The target is a DUF3253 domain-containing protein from Actinomycetes.

Target sequence: MSGASSPGRDGERSRLLAHVRREPHPGGVADVDEVLERTIGALLDQRRPDASICPSEAARAVDPEGWRELMPAARAAAGRLAAAGEAEVTQGGEVVDVATARGPVRVRRPR

Starting nanobody, numbered sequentially along the chain: EVQLVESGGGVVQPGRSLRLSCAASGFTISDYIMHWVRQAPGKGLEWIGNIYLVGVTNYNPSLKSLVTISRDDSTNTLYLQMNSLRAEDTAIYYCARVNSLLRDSSNDYWGKGTLVTVSS

In silico complex, binder last:
């Protein structure tokens, strides 16, 4: 961490950062569920067709520092993709319902 | 030493296009959520859009047809393409790095901005 950049007065910089976080906008905090769905899709599309990901990969891609707090939302996003026929949620290679599954799950494109 | 340096601003005629750059140093740009924000003279801040780590982009609906955000990981640079510029697009444009959606972070940074003047 360097102090070489001149961040200006604390009030001005704080307002810009708060604006970025708090303003309702697509892809912000108020829309995180949709962002997680799109992120899962993008991750799967970047992989081999039969590959799977952990929901934590999507959570980390959306918020590298707060990803654990996003885990319930990331699992729910995987479930919504599965309900839409766009993904499958698995445990041990077997398709499961994310709403009733206990423990870690994986997400993949349907065959 | 995290730094964000915006460039590419200047005076342009209405109807033209302009691409702004945000050169990042001290971190890998694809590891973070990056934003573009602008502030017109005498106005509040206006969010333009962002790009997430995996390349997913989101835009202010009022600007969506006019702007495109992209990233070149090989040069560690964020871009804002603006088309069909209007006088109301006159503003200081800033890029910002945000580490967390859920909480403030000492690791959030923004640049000093680059001025775009659309002169009729």
């Amino acid at each position: 961490m360097s102090g070489a950049s001149s961040p200006g007065r604390d009030g001005e910089r704080s307002r810009l950062l708060a604006h970025v976080r708090r303003e309702p906008h697509p892809g912000g905090v108020a829309d995180v569920d949709e962002v997680l769905e799109r992120t899962i899709g993008a991750l799967l599309d970047q992989r081999r067709p039969d590959a799977s990901i952990c929901p934590s990969e999507a959570a980390r891609a959306v918020d590298p520092e707060g990803w654990r707090e996003l885990m319930p939302a990331a699992r729910a996003a995987a479930g919504r993709l599965a309900a839409a026929g766009e993904a499958e949620v698995t445990q041990g290679g077997e398709v499961v319902d994310v709403a009733t599954a206990r423990g870690p799950v994986r997400v993949r494109r349907p065959r | 030493e995290v730094q964000l340096v915006e460039s590419g601003g200047g005076v342009v005629q209405p109807g033209r296009s302009l691409r702004l750059s945000c050169a990042a140093s001290g971190f890998t740009i694809s590891d973070y959520i990056m934003h573009w924000v602008r502030q017109a003279p005498g106005k509040g801040l206006e969010w333009i859009g962002n790009i997430y780590l995996v390349g997913v982009t989101n835009y202010n609906p009022s600007l969506k047809s006019l702007v495109t955000i992209s990233r070149d990981d090989s040069t560690n640079t964020l871009y804002l393409q603006m088309n069909s510029l209007r006088a109301e697009d006159t503003a200081i444009y800033y890029c910002a790095r945000v580490n967390s959606l859920l909480r403030d972070s000492s690791n959030d940074y923004w640049g000093k901005g680059t001025l775009v003047t659309v002169s009729s």

Every structure here is predicted, and every verdict on binding is computed from those structures rather than measured.

## Variant 1: positions 52 and 56

In the binder's CDR2 loop, Tyr52 rests against target Val35 and Val62, and Val56 against target Arg38. If only improvements are worth making, does tyrosine 52 to histidine with valine 56 to alanine qualify?

It doesn't: predicted binding drops sharply, leaving no reliable pose. Both side chains shrink, which may cost hydrophobic contact.

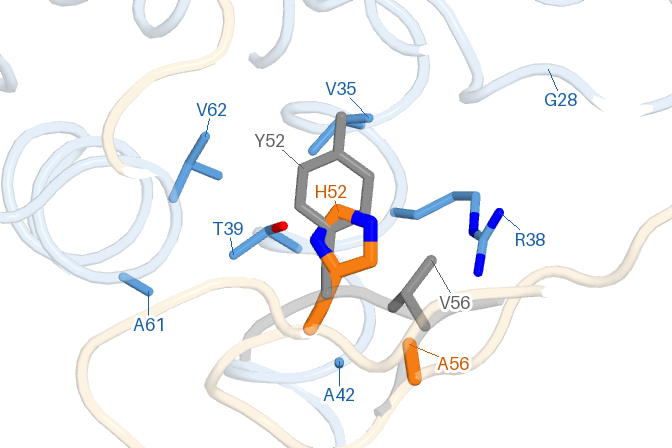
Tyrosine 52 to histidine and valine 56 to alanine near target Val35, Arg38 and Val62, with old side chains gray, new ones orange and target residues blue. Throughout, dashed lines are the polar contacts of just the one model drawn; the text goes by what most predictions agree on, which may be fewer bonds.

## Variant 2: positions 100 and 101

In CDR3, Ser100 and the backbone of Leu101 hydrogen-bond to target Asp63. Is serine 100 to phenylalanine with leucine 101 to tyrosine bad news?

Yes, predicted binding suffers badly, and the binder's placement becomes uncertain. Two aromatic rings may crowd this polar site.

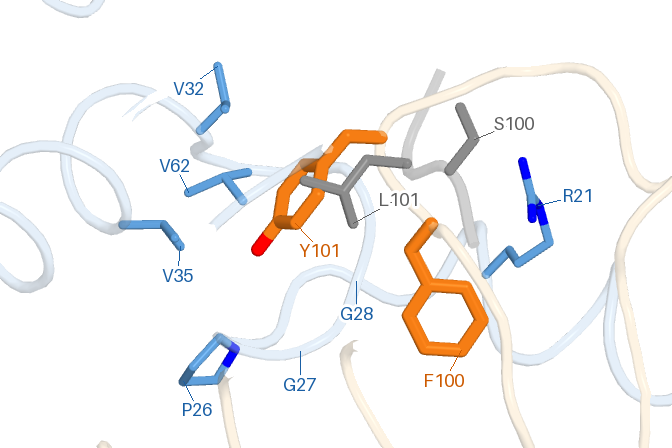
Serine 100 to phenylalanine and leucine 101 to tyrosine near target Arg21, Val32 and Val62.

## Variant 3: positions 52 and 53

Binder Tyr52 meets two target valines, while Leu53 touches target Ala61 and Pro64. Would you expect tyrosine 52 to lysine with leucine 53 to isoleucine to destabilise the complex?

Yes, it is predicted to be greatly destabilised, with no dependable pose. A charge beside those valines is a plausible cause, though neither edit is isolated.

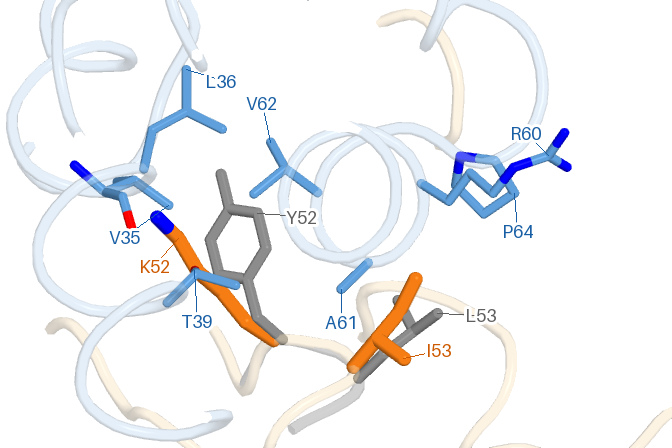
Tyrosine 52 to lysine and leucine 53 to isoleucine, overlaid on the earlier pose near target Val35, Ala61 and Val62.

## Variant 4: position 100

Binder Ser100 hydrogen-bonds to target Asp63 and, through its backbone, to target Arg21. What is the net effect of serine 100 to glutamate?

A large predicted loss, with no trustworthy pose. Glutamate is probably too long here, and its charge may repel target Asp63.

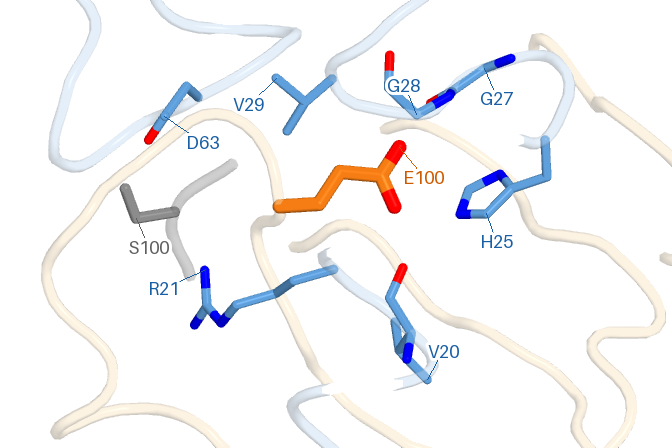
Serine 100 to glutamate, overlaid on the earlier pose near target Arg21 and Asp63.

## Variant 5: position 103

Binder Arg103 makes a salt bridge with target Glu69 and a backbone hydrogen bond to target Arg21. Does arginine 103 to methionine qualify as an improvement?

It doesn't: predicted binding is flat, so arginine stays. Methionine lies against target Glu65 and Gly66, and binder Tyr109 reaches target Ser5, perhaps offsetting the lost bonds.

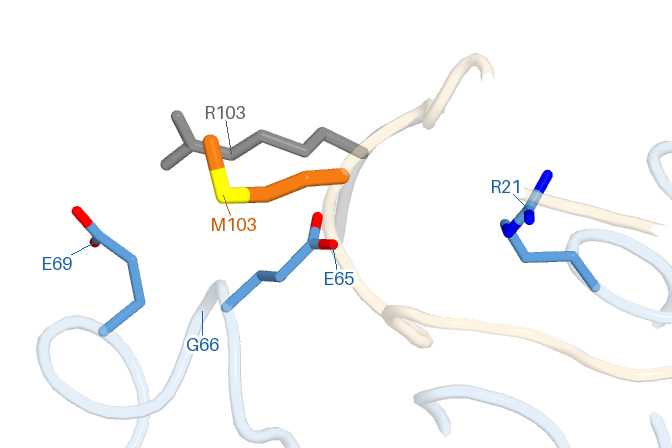
Arginine 103 to methionine near target Glu65, Gly66 and Glu69.

## Variant 6: positions 50, 56, 59 and 105

Binder Asn50 and Tyr59 graze target Gly27 and Pro26 respectively, Val56 touches target Arg38, and Ser105 hydrogen-bonds to target Glu65. Is it bad news to combine asparagine 50 to valine, valine 56 to tyrosine, tyrosine 59 to isoleucine and serine 105 to tyrosine?

Yes, predicted binding suffers. The pose is too uncertain for contacts to explain why.

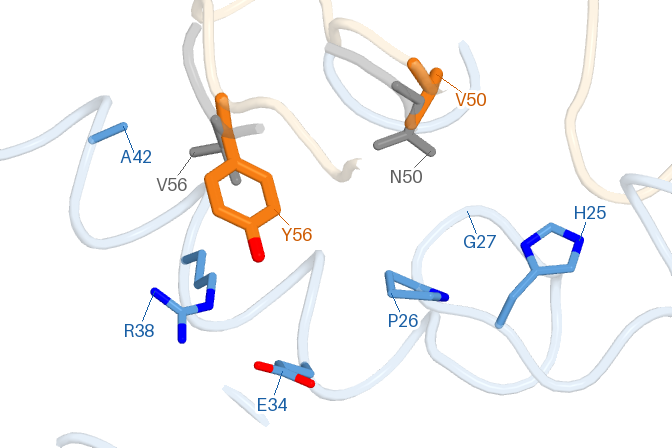
Valine 56 to tyrosine and asparagine 50 to valine near target Pro26, Gly27 and Arg38.

## Variant 7: positions 50 and 54

Binder Asn50 skims target Gly27, while Val54 touches target Leu43 and bonds through its backbone to target Gln46. Would asparagine 50 to leucine with valine 54 to asparagine destabilise the complex?

Yes, modelled stability falls steeply, and no clear pose emerges. A polar amide may be a poor partner for target Leu43, but the new leucine could also be responsible.

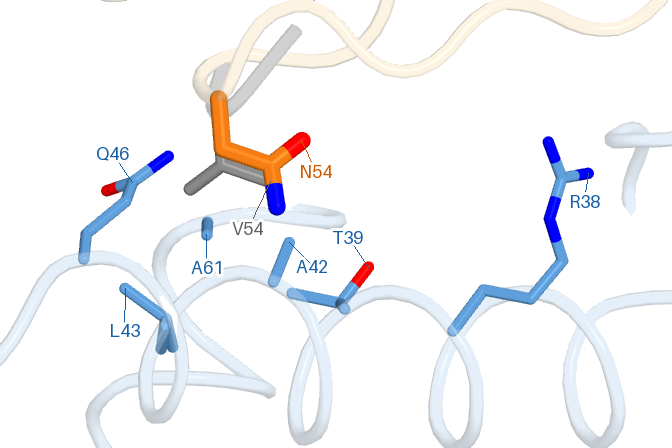
Valine 54 to asparagine, overlaid on the earlier pose near target Leu43 and Gln46.

## Variant 8: positions 52, 53, 100 and 105

Binder Tyr52 and Leu53 cover target Val35, Ala61, Val62 and Pro64, while binder Ser100 and Ser105 bond to target Asp63 and Glu65. What is the net effect of tyrosine 52 to alanine, leucine 53 to aspartate, serine 100 to histidine and serine 105 to histidine?

A large predicted loss, without a credible pose. Nonpolar packing and hydrogen bonding probably suffer together.

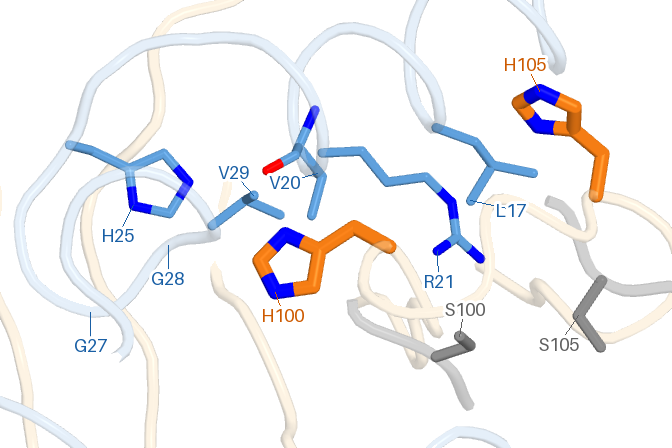
Serine 100 to histidine and serine 105 to histidine, overlaid on the earlier pose near target Leu17, Val20 and Arg21.

## Variant 9: positions 101, 102, 103 and 108

Binder Leu101 bonds to target Asp63, and Leu102 touches target Glu69 and Leu70. Binder Arg103 and Asp108 form salt bridges with target Glu69 and Arg21. Do leucine 101 to glutamine, leucine 102 to arginine, arginine 103 to threonine and aspartate 108 to glutamate together earn a place on a tight budget?

They don't: predicted binding goes down, and the pose is unresolved. Replacing both leucines with polar residues may contribute.

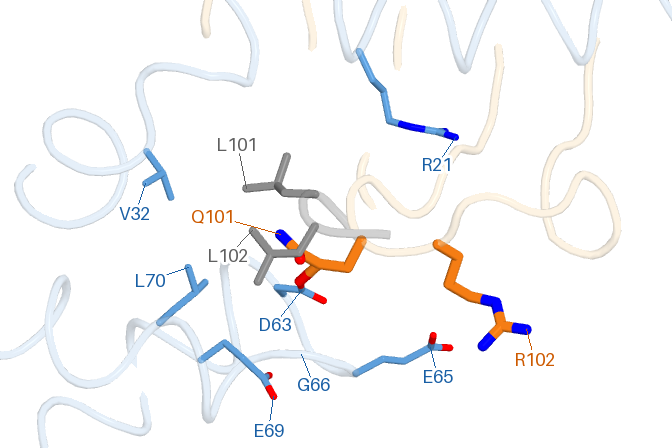
Leucine 101 to glutamine and leucine 102 to arginine near target Asp63, Glu69 and Leu70.

## Variant 10: position 52

The ring of binder Tyr52 sits against target Val35 and Val62. Is tyrosine 52 to alanine alone bad news?

Yes, predicted binding weakens. Alanine only brushes target Ala61, and binder framework residues Val37 and Leu45 lose contact with target Leu16 and His19. A methyl group seems too small to cover the valines.

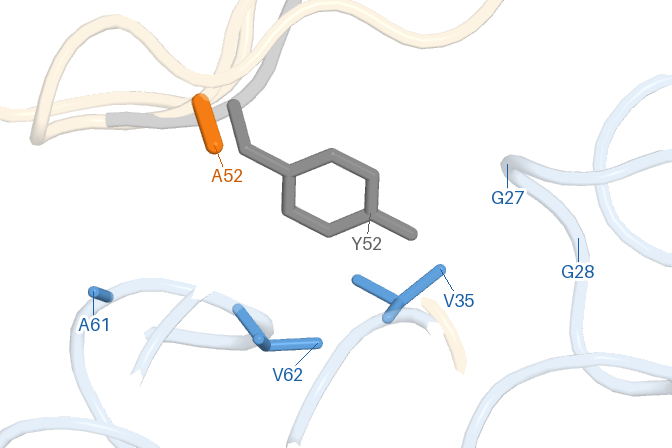
Tyrosine 52 to alanine near target Val35, Ala61 and Val62.

## Variant 11: position 59

Binder Tyr59 only just reaches target Pro26. Would you expect tyrosine 59 to phenylalanine to destabilise the complex?

No, predicted stability stays about the same. The glancing contact persists, suggesting the hydroxyl matters little. The starting design remains the current lead.

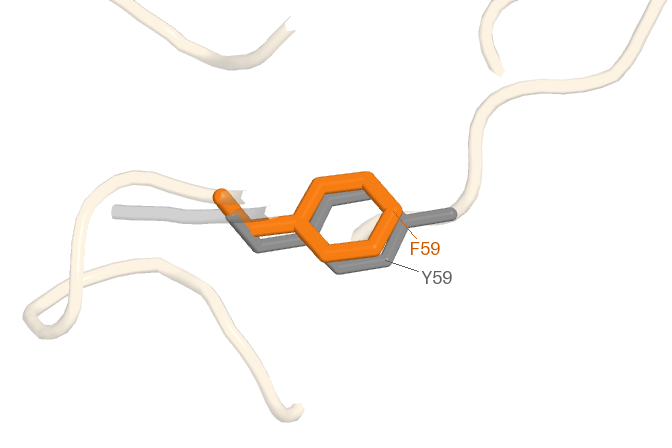
Tyrosine 59 to phenylalanine, with no target residue close enough to draw.

## Variant 12: position 101

Binder Leu101 hydrogen-bonds through its backbone to target Asp63. What is the net effect of leucine 101 to isoleucine?

A net gain in predicted binding, making this the current lead. Isoleucine keeps the bond and adds packing against target Val32 and Asp63. Branching closer to the backbone may fit this surface better.

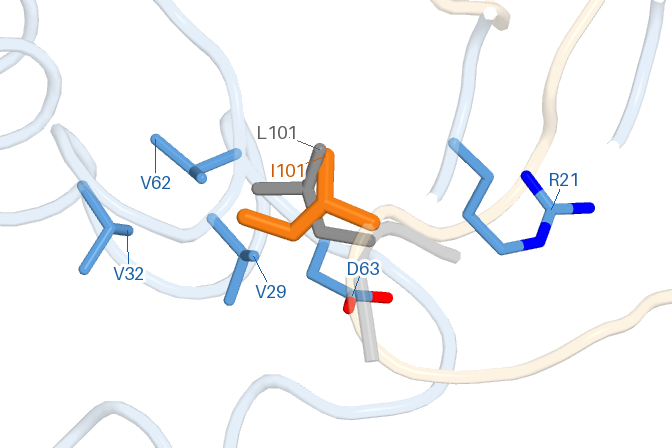
Leucine 101 to isoleucine near target Val32 and Asp63.

## Variant 13: positions 53, 54, 102 and 104

In the current lead, Leu53 touches target Ala61, Val54 meets target Thr39, Leu43 and Gln46, and Leu102 covers target Gly66, Glu69 and Leu70. Binder Asp104 pairs with target Arg21 and Arg22. Do leucine 53 to isoleucine, valine 54 to isoleucine, leucine 102 to valine and aspartate 104 to proline qualify as an improvement?

They don't: predicted binding goes down. Binder Val102 keeps the leucine's contacts, but the pose shifts, both salt bridges vanish and Ile101 leaves target Val32. No single edit can be blamed.

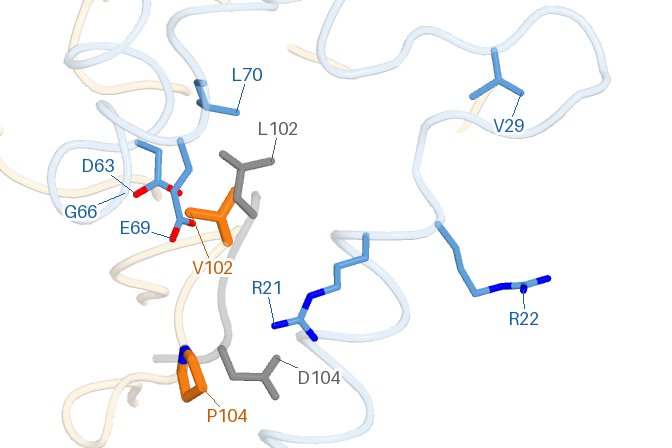
Leucine 102 to valine and aspartate 104 to proline near target Arg21, Arg22 and Leu70.

## Variant 14: positions 58, 101, 102 and 107

Binder Asn58 hydrogen-bonds to target Arg38, Ile101 touches target Val32, Leu102 reaches target Leu70, and Asn107 has no lasting partner. Is it bad news to combine asparagine 58 to serine, isoleucine 101 to leucine, leucine 102 to isoleucine and asparagine 107 to aspartate?

No, the prediction is neutral, and the current lead stays. In a shifted pose, binder Ser58 loses the hydrogen bond and Leu101 leaves target Val32. New contacts may compensate: Leu101 bonds to target Arg21, and Ile102 presses against target Asp63.

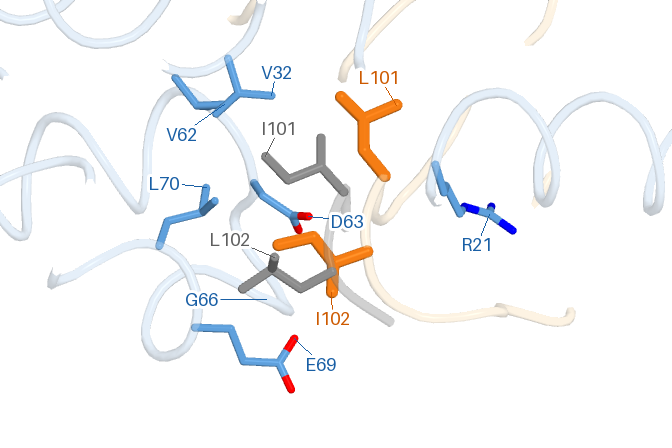
Leucine 102 to isoleucine and isoleucine 101 to leucine near target Arg21, Val32 and Asp63.

## Variant 15: positions 58, 98, 99 and 104

Binder Asn58 contacts target Pro26, Gly27 and Arg38. In CDR3, Val98 grazes target Arg21, Asn99 bonds to target Glu65, and Asp104 pairs with target Arg21 and Arg22. Would asparagine 58 to arginine, valine 98 to threonine, asparagine 99 to threonine and aspartate 104 to proline destabilise the complex?

No, it is predicted to be stabilised, and all four edits join the current lead. The pose shifts, and Arg58 touches target Val35 and forms a salt bridge with target Asp31. Binder Thr99 keeps the bond to target Glu65, while Pro104 gives up both salt bridges. The new charge pair may help, but its effect is not isolated.

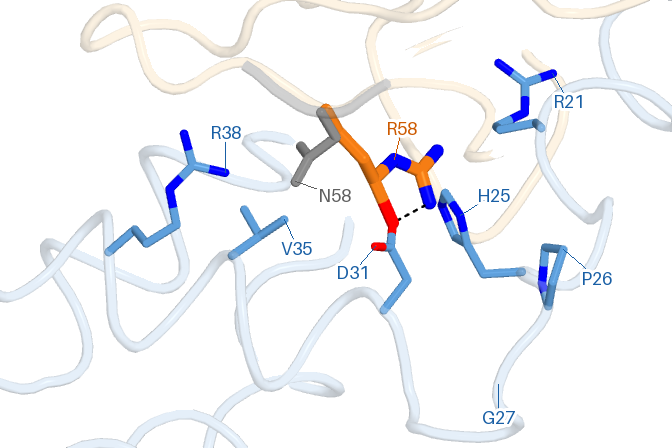
Asparagine 58 to arginine near target Asp31, Val35 and Arg38.

## Variant 16: position 105

Binder Ser105 hydrogen-bonds to target Glu65. What is the net effect of serine 105 to lysine?

Essentially none is predicted, so serine stays. Despite its charge, lysine does not pair with the glutamate and merely skims target Ser14. Gains elsewhere, including a bond from binder Arg103 to the backbone of target Glu65, may balance the loss.

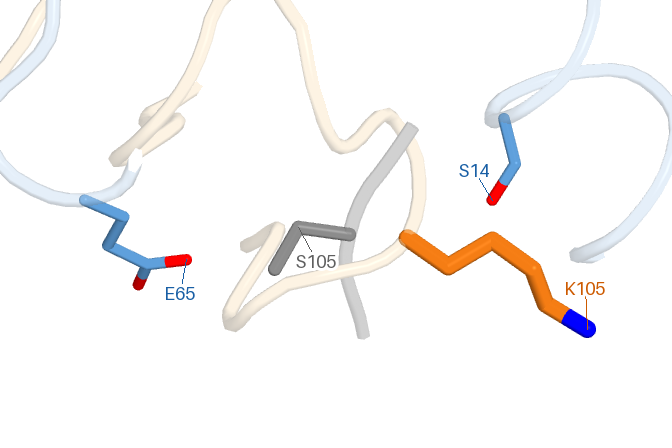
Serine 105 to lysine near target Ser14 and Glu65.

## Variant 17: positions 29 and 100

Binder Ile29, in CDR1, has no consistent target contact, while Ser100 bonds to target Arg21 and Asp63. With budget only for improvements, does isoleucine 29 to leucine with serine 100 to threonine qualify?

It qualifies: predicted binding goes up, and both edits enter the current lead. Threonine keeps the bond to target Asp63 and adds packing against target Glu65, while binder Ile33 gains contact with target Pro64. Adding a methyl while keeping the hydroxyl may suit this site, though Leu29 could act indirectly.

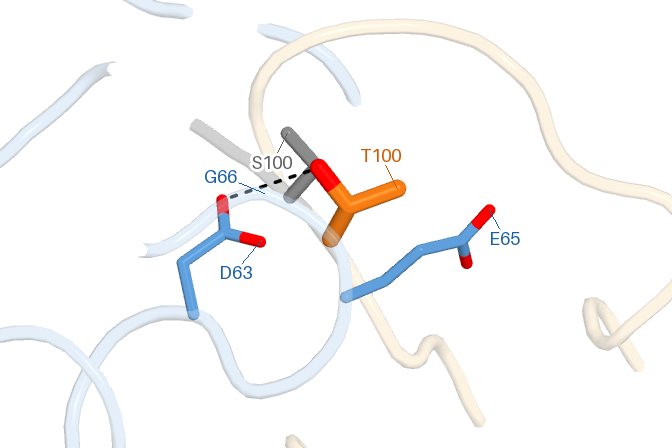
Serine 100 to threonine near target Asp63, Glu65 and Gly66.

## Variant 18: position 104

Binder Pro104 now rests against target Ser14. Is proline 104 to glycine bad news?

Yes, predicted binding suffers, so proline stays. Glycine only brushes target Arg21, and binder Thr98 and Ile33 lose their packing against target Leu17 and Pro64. Proline's ring may help hold the loop in this pose.

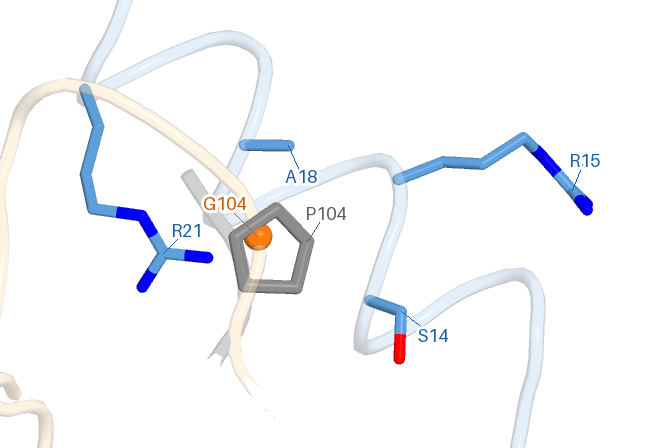
Proline 104 to glycine near target Ser14 and Arg21.

## What the predictions favor

The best design is variant 17, predicted to bind far better than the start: EVQLVESGGGVVQPGRSLRLSCAASGFTLSDYIMHWVRQAPGKGLEWIGNIYLVGVTRYNPSLKSLVTISRDDSTNTLYLQMNSLRAEDTAIYYCARTTTILRPSSNDYWGKGTLVTVSS

It carries Leu29, Arg58, Thr98, Thr99, Thr100, Ile101 and Pro104, accumulated from variants 12, 15 and 17.

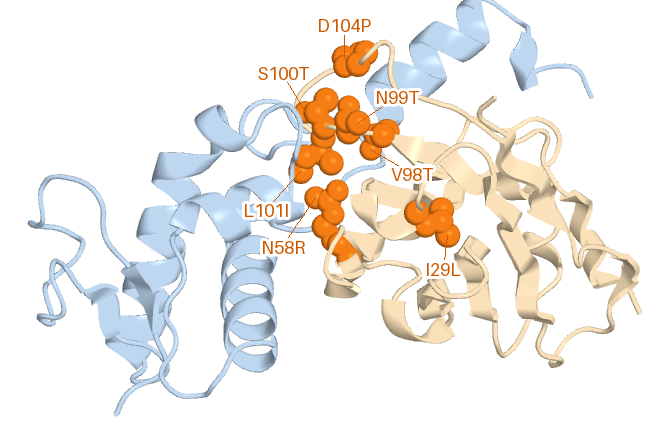
The final complex, with the target pale blue, the binder pale orange and side chains that differ from the start as orange spheres.

In CDR2, the predictions favor nonpolar cover: Tyr52 over target Val35 and Val62, and Leu53 and Val54 around target Ala61. Binder Arg58 ends up against target His19 and Val35, so its earlier salt bridge appears dispensable. The binder's framework residues Val37, Leu45, Trp47 and Trp110, never edited, cover the target helix around Leu16.

In CDR3, they favor small hydroxyl-bearing side chains at 99 and 100, facing target Asp63 and Glu65. They also favor isoleucine at 101, an aliphatic residue at 102, and proline over glycine at 104. Binder positions 59, 103 and 105 each tolerate a single substitution without predicted gain.

The edits to avoid, on these predictions, are removing the ring at 52 and placing glutamate at 100. Bulky rings at 100 and polar replacements at 53, 54 or 102 also look unfavorable, though that evidence comes only from combined edits.